Side-chain swaps in a nanobody designed against a bacterial Hpt domain-containing protein

The surface that the nanobody covers on its target, a bacterial Hpt domain-containing protein, is mostly helical, with glutamates lying beside aliphatic and aromatic side chains. All structures and outcomes described here come from computational prediction and assessment of the interface, not from measurement.

Target sequence: MAFGYQHPSTDGRWILSEVGMRDEHDSDGGPILSSFRDDPEMTELIDYFVKALPERIAALEEAWQAADVASLKRIAHQLKGSAVGFGFEAIGQAACELEAPLAEAPVGEDVVSGIEAQFRRLVDLCSRAAMDAS

Starting nanobody: QVQLQESGGGLVQAGGSLRLSCAASGSIISRSVNGWYRQAPGKEREFVATISRSGSTYYADSVKGRFTISRDNAKNTVYLQMNSLKPEDTAVYYCAVKYLDEDSGFYLTRYWGQGTQVTVSS

Computed backbone of the complex, before any changes:
Amino acid sequence: MAFGYQHPSTDGRWILSEVGMRDEHDSDGGPILSSFRDDPEMTELIDYFVKALPERIAALEEAWQAADVASLKRIAHQLKGSAVGFGFEAIGQAACELEAPLAEAPVGEDVVSGIEAQFRRLVDLCSRAAMDAS
Amino acid sequence: QVQLQESGGGLVQAGGSLRLSCAASGSIISRSVNGWYRQAPGKEREFVATISRSGSTYYADSVKGRFTISRDNAKNTVYLQMNSLKPEDTAVYYCAVKYLDEDSGFYLTRYWGQGTQVTVSS
């Protein structure tokens, strides 16, 4: 089973693709490592991103408790745009999957009750991001 | 808008030294990962050296012990001191700056210089 990103198309839309041959089975709870972890240019930058994630998780959880669709959408959008650049493709994918239904929801409709799995996956992946396996 | 201006390239005999400079418009050097890359004719652009935001340095194996990256935050400039130059060091050298925008969701932006030619004659 593979998660795909939407690729940019000629009209700017993302098109899902198999990014890697990676097994997307992440239920073991182990750390998620950056695909750029061996790049010396990226080490300190990845650390800054990872250290910011607890604050982003707290904001996601607060927005979830409040059913705050605008905040959920904004935070998911930011993570979609940034996480891939730091080598956390699974976080980017999960953020995209959360953002999409939020972006398309009619005004006043309770979209939050239908996206709990997407929310919990994004929070789980963010909580497991690490610099190394230790 | 950030612009990078490189200088210090030229022709030098093997065993000689050059110092490359990369001056950035705006005060971004201290908040960025700064690097040097090079591209020889017919080859892919390759990593040479990087200096992190905290000042940690990393070098390609081919230049360790001969090249030193540094920066001057007050002058918003990154340097590459190249000693014991070899003909194999002949390339166009590019300054790279990776700026982390912490205020807009941790977006990473990369800036490149236009390159400066280094030619090492035997």

Residues are numbered sequentially along each chain, without an antibody scheme. At the start, the binder's CDR2 loop meets target Pro40, Glu41 and Glu44, while CDR3 covers target Leu45, Tyr48, Phe49 and Phe86. Each round alters the binder and is compared with the reference, the best design so far.

Grafting Leu100Pro onto the starting design loosens its predicted grip on the target. Leu100, in CDR3, rests against target Leu45, Tyr48 and Phe86, whereas the proline variant cannot be placed reliably. Proline probably covers less of this hydrophobic patch and may distort the loop.

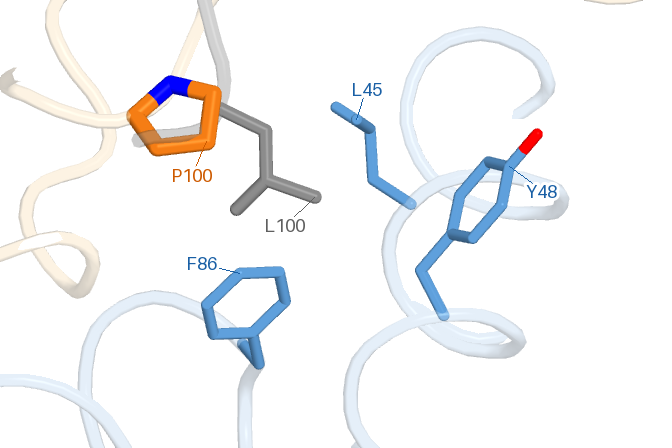
Leu100Pro is overlaid on the earlier pose, with the old side chain in gray, the new one in orange, and target Leu45, Tyr48 and Phe86 in blue. The close-ups each come from a single predicted structure, whose polar contacts are dashed; a bond that most other predictions lack is treated as absent in the text.

In the Val33Ile variant, the modelled interaction is weakened. Val33, in CDR1, touches target Glu41 and Leu45, and isoleucine leaves the binding position uncertain. The site may lack room for even one more carbon.

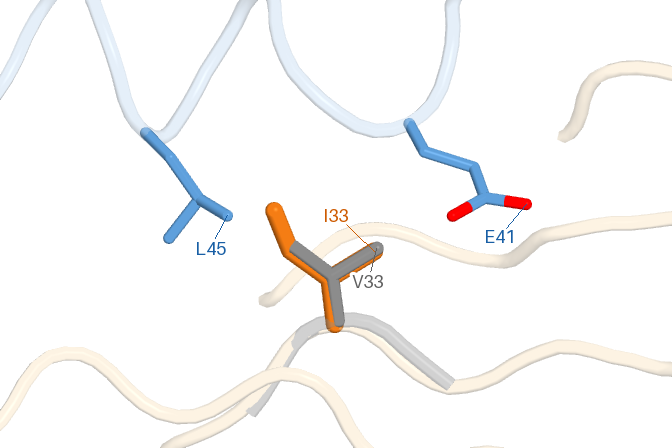
Val33Ile is overlaid on the earlier pose beside target Glu41 and Leu45.

Ser54Met is flagged for a predicted loss of affinity. Ser54, in CDR2, hydrogen-bonds to target Glu44 through both backbone and side chain. Methionine has no hydroxyl to offer the carboxylate, which may be why the variant finds no dependable placement.

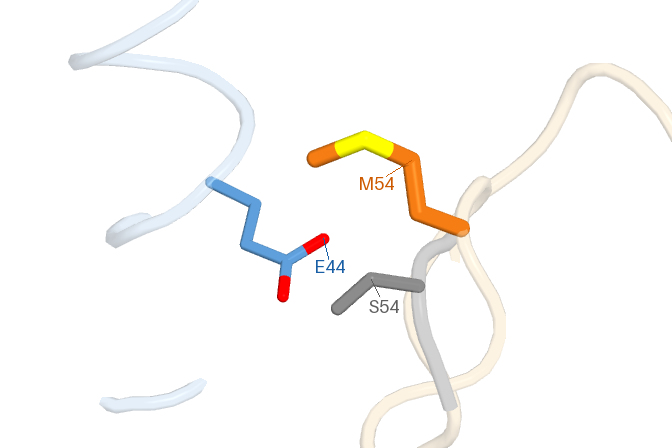
Ser54Met is shown with target Glu44.

Adding Tyr58Gly + Leu100Pro + Leu108Ile greatly loosens the predicted grip. In the reference, CDR2 Tyr58 lies against target Pro40, and the CDR3 leucines together cover target Met42, Leu45, Tyr48 and Phe86. No trustworthy complex emerges for the variant. The proline is already unfavorable alone, and the shares of the other swaps cannot be separated.

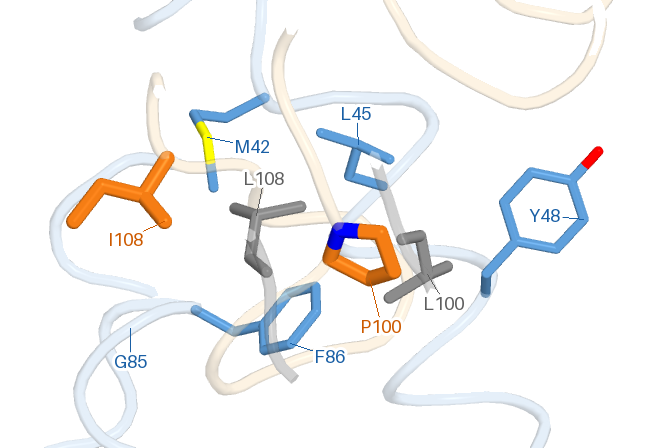
Leu108Ile and Leu100Pro are overlaid on the earlier pose near target Met42, Leu45, Tyr48 and Phe86.

With Arg53Tyr + Tyr58Trp + Gly105Arg, the computed interaction is weaker. In CDR2, Arg53 touches target Tyr48 and bonds through its backbone to target Glu44, and Tyr58 meets target Pro40. In CDR3, the Gly105 backbone bonds to target Ser82. The variant's placement is unresolved, perhaps through added bulk or relocated charge, and the starting design remains the reference.

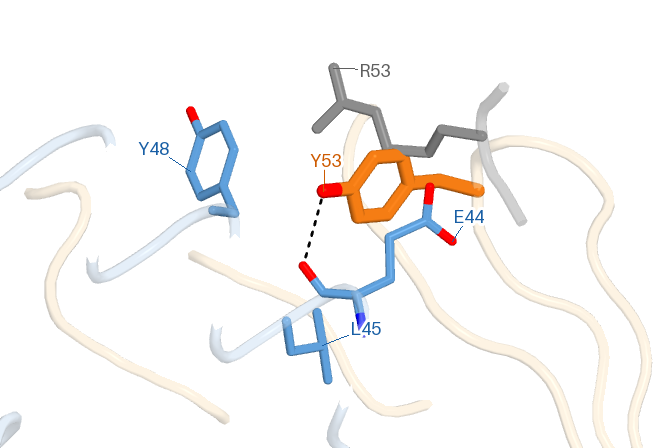
Arg53Tyr is shown with target Glu44, Leu45 and Tyr48.

Ser52Arg is flagged for a large predicted gain in affinity. In CDR2, serine hydrogen-bonds to target Glu44. Arginine still lies against that residue but bonds to the backbone of target Pro40, while binder Thr50 gains a hydrogen bond to target Glu41. A long, positively charged side chain plausibly suits this acidic stretch. The swap is carried forward.

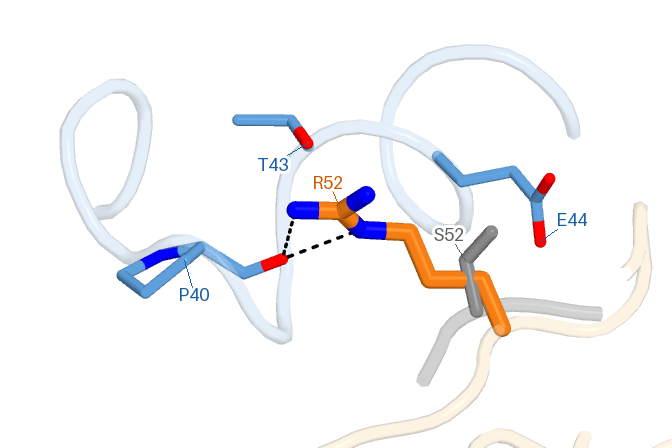
Ser52Arg is shown with target Pro40, Thr43 and Glu44.

Grafting Phe106Met onto the reference improves its predicted grip. In the Arg52 design, this CDR3 phenylalanine contacts target Tyr48, Phe49 and Ala52. Methionine keeps these and also reaches target Phe86, perhaps because a flexible chain fits better among the rings. Elsewhere, binder Ser56 and Glu102 gain hydrogen bonds to target Glu44 and Tyr48, respectively. Binder Thr50 and Arg53 lose theirs, and binder Phe47 parts from target Glu41. This variant becomes the reference.

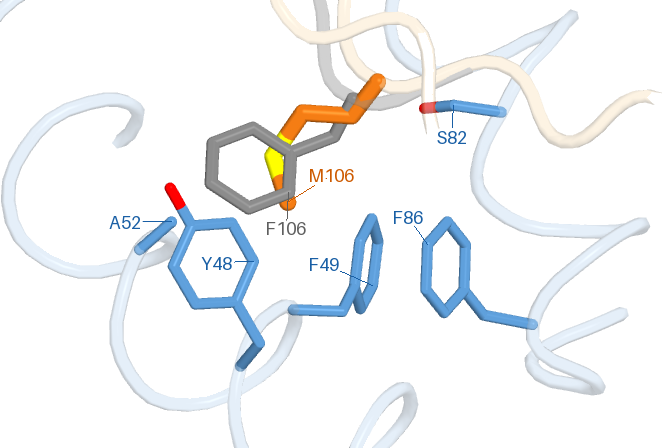
Phe106Met is shown with target Tyr48, Phe49, Ala52 and Phe86.

In the Lys98Phe + Gly105Phe + Met106Leu variant, the modelled interaction is strengthened. The binder shifts position with these CDR3 swaps. Lys98 touches target Met42 and Leu45, whereas Phe98 meets Glu41 and Met42. Phe105 trades glycine's backbone bond to target Ser82 for broad packing against target Phe49, Ala52, Arg56, Gln78, Leu79 and Ser82. Leu106 keeps methionine's aromatic partners but leaves target Ala52.

Binder Arg110 also exchanges a salt bridge with target Glu41 for a hydrogen bond to the target Gly85 backbone, and binder Tyr37 and Tyr107 lose some packing. The surface newly covered by Phe105 may contribute to the gain, but no swap is isolated. All three are kept.

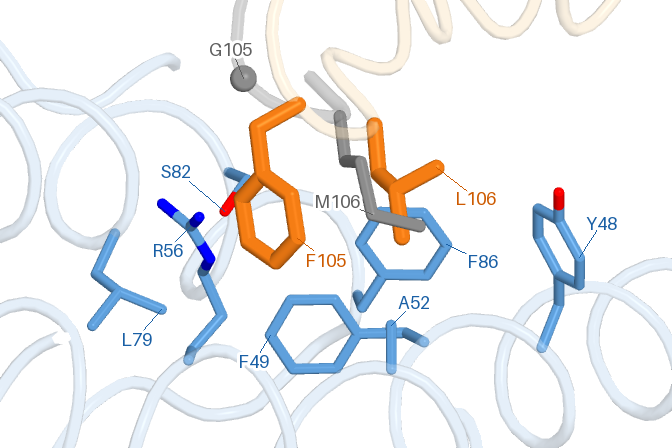
Met106Leu and Gly105Phe are shown near target Tyr48, Phe49, Arg56, Leu79 and Phe86, with the old binder overlaid on the new pose.

Tyr111Ser is flagged for a large loss of predicted affinity. Tyr111, at the end of CDR3, has no consistent contact with the target, yet the serine variant cannot be positioned with confidence. The contacts do not explain this result, although the ring might support the loop's shape.

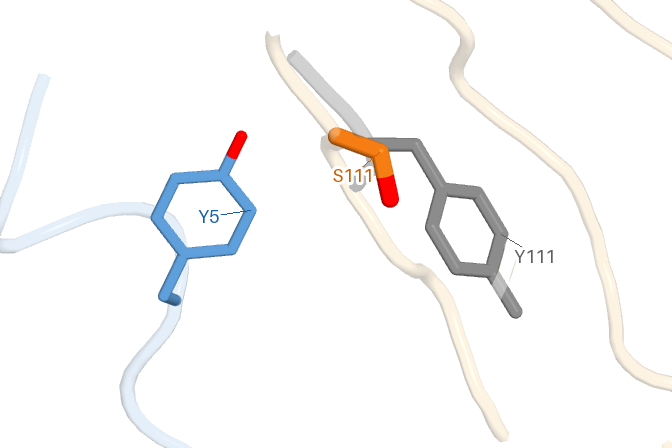
Tyr111Ser is overlaid on the earlier pose with target Tyr5.

Introducing Leu100Met + Leu106Met + Tyr111Leu sharply loosens the predicted grip. As the binder shifts, position 100 loses target Leu45, position 106 exchanges target Phe86 for Ala52, and position 111 still has no lasting partner. Packing also disappears between binder Glu102 and target Tyr48, and between binder Phe105 and target Ser82. CDR3 appears less well seated, though the cause cannot be assigned to one swap.

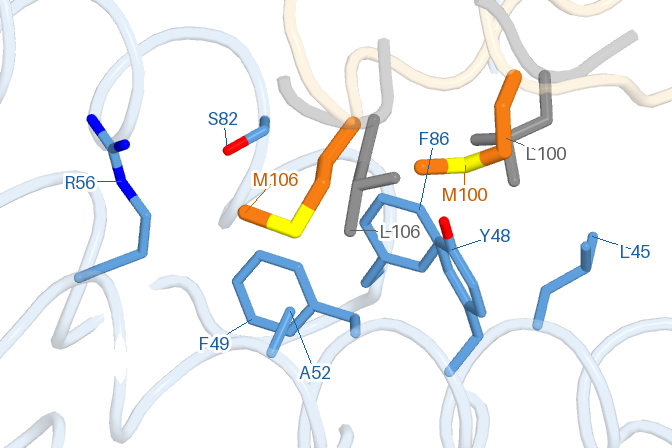
Leu106Met and Leu100Met are shown with target Leu45, Tyr48, Phe49, Ala52 and Phe86.

In the Leu106Phe variant, the computed interaction is weakened. The ring retains target Tyr48 and Phe86 but trades Phe49 for Ala52. Together with the earlier gain from methionine, this suggests that the target's aromatic cluster accommodates a nonaromatic hydrophobic chain more readily here.

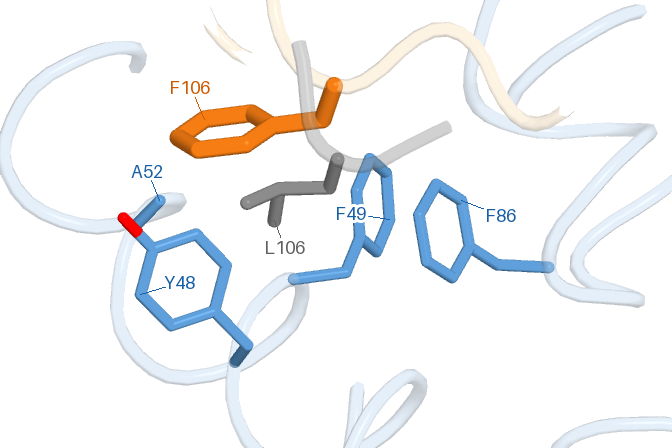
Leu106Phe is shown with target Tyr48, Phe49, Ala52 and Phe86.

Leu108Phe is flagged for a steep fall in predicted affinity. Phenylalanine keeps leucine's contacts with target Met42, Leu45 and Phe86 and adds Gly85, but binder Glu102 loses its hydrogen bond to target Tyr48. The larger ring may displace the rest of CDR3, so touching more of the target need not mean a better fit.

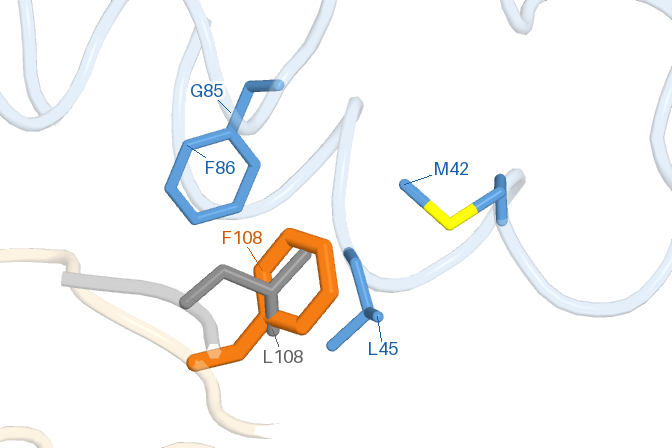
Leu108Phe is shown with target Met42, Leu45, Gly85 and Phe86.

Grafting Leu108His onto the reference greatly loosens its expected grip. Leucine's packing against target Met42, Leu45 and Phe86 gives way to an uncertain complex. A flat, polar ring probably matches these nonpolar neighbors poorly.

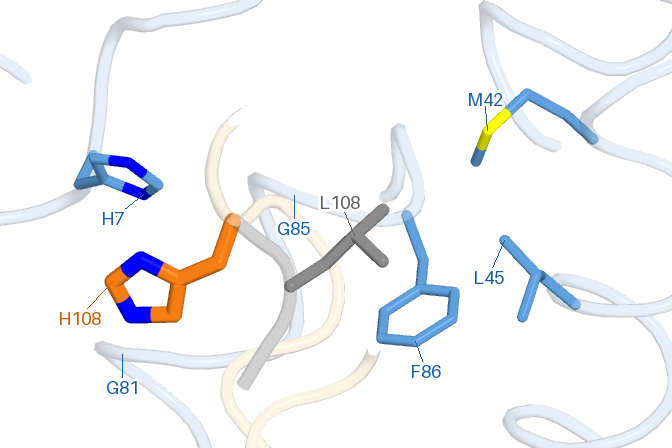
Leu108His is overlaid on the earlier pose near target Met42, Leu45, Gly85 and Phe86.

With Tyr58Gly + Leu108Arg + Tyr111Glu, the modelled interaction is much weaker. The swaps remove the ring that meets target Pro40, put a charge where leucine meets target Met42, Leu45 and Phe86, and replace a tyrosine already seen to be sensitive. Any of these could contribute, and there is no reliable placement to inspect.

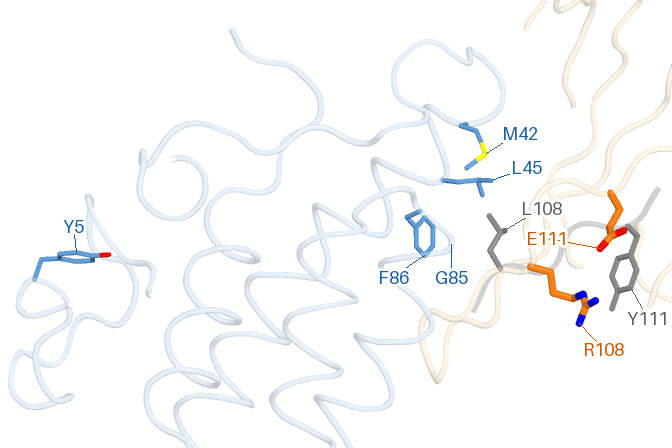
Leu108Arg and Tyr111Glu are shown with target Tyr5, Met42, Leu45 and Phe86.

Glu102Ile is flagged for a predicted affinity loss. Glu102, in CDR3, lies against target Tyr48 and hydrogen-bonds to it. Isoleucine only grazes that tyrosine, and binder Phe105 loses contact with target Ser82. The position appears to benefit from a polar group able to pair with the tyrosine hydroxyl.

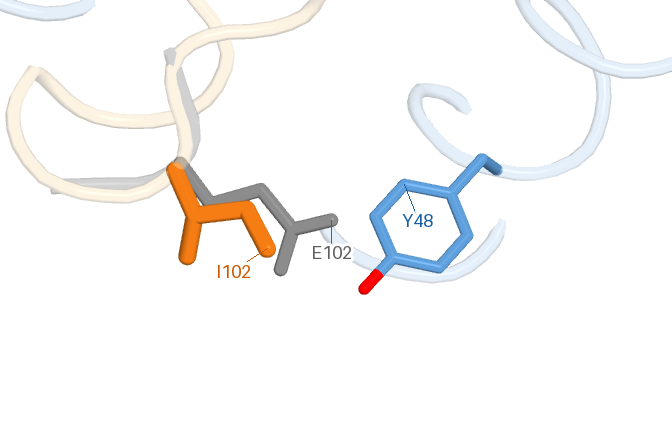
Glu102Ile is shown with target Tyr48.

Placing Leu108Ala in the reference severely loosens its predicted grip. The variant has no well-defined binding position, and alanine is probably too short to span target Met42, Leu45 and Phe86 as leucine does. Since phenylalanine and histidine also fare badly, shape seems to matter here as well as hydrophobicity.

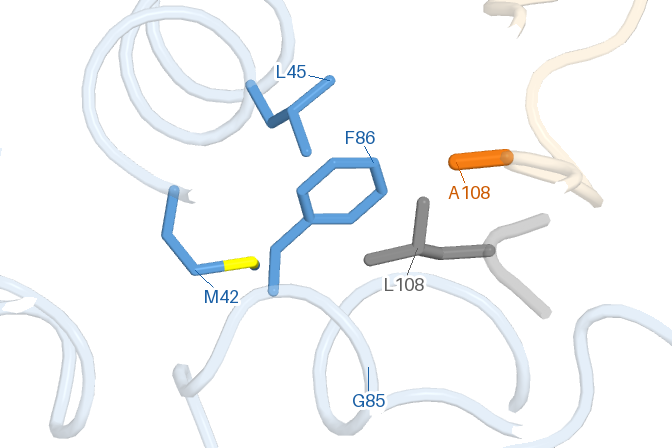
Leu108Ala is shown with target Met42, Leu45, Gly85 and Phe86.

The best design overall carries Ser52Arg + Lys98Phe + Gly105Phe + Phe106Leu. It is predicted to bind far better than the starting nanobody, and its interface is modelled with confidence.

Final nanobody: QVQLQESGGGLVQAGGSLRLSCAASGSIISRSVNGWYRQAPGKEREFVATIRRSGSTYYADSVKGRFTISRDNAKNTVYLQMNSLKPEDTAVYYCAVFYLDEDSFLYLTRYWGQGTQVTVSS

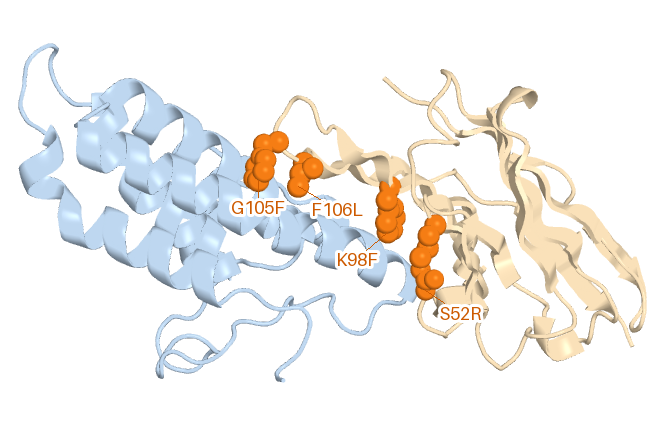
The whole final complex is shown with the target in pale blue, the binder in pale orange, and the side chains that differ from the start as orange spheres.

Against target Pro40, Glu41 and Glu44, the predictions favor hydrogen-bond donors in CDR2, with arginine at binder position 52 and serine at 54. Against target Met42, Leu45, Tyr48, Phe49 and Phe86, they favor leucines at binder positions 100 and 108 and a nonaromatic hydrophobic chain at 106, with glutamate at 102 bonding to target Tyr48. Phenylalanines at binder positions 98 and 105 belong to the best interface, although they are supported only as a set with Leu106.

The predictions also favor keeping binder Val33 and Tyr111, the latter despite its lack of steady contact. The binder changes they disfavor include extra bulk at 33, proline at 100, a return to phenylalanine at 106, hydrophobic replacements at 54 or 102, and a larger, smaller or more polar side chain in place of Leu108.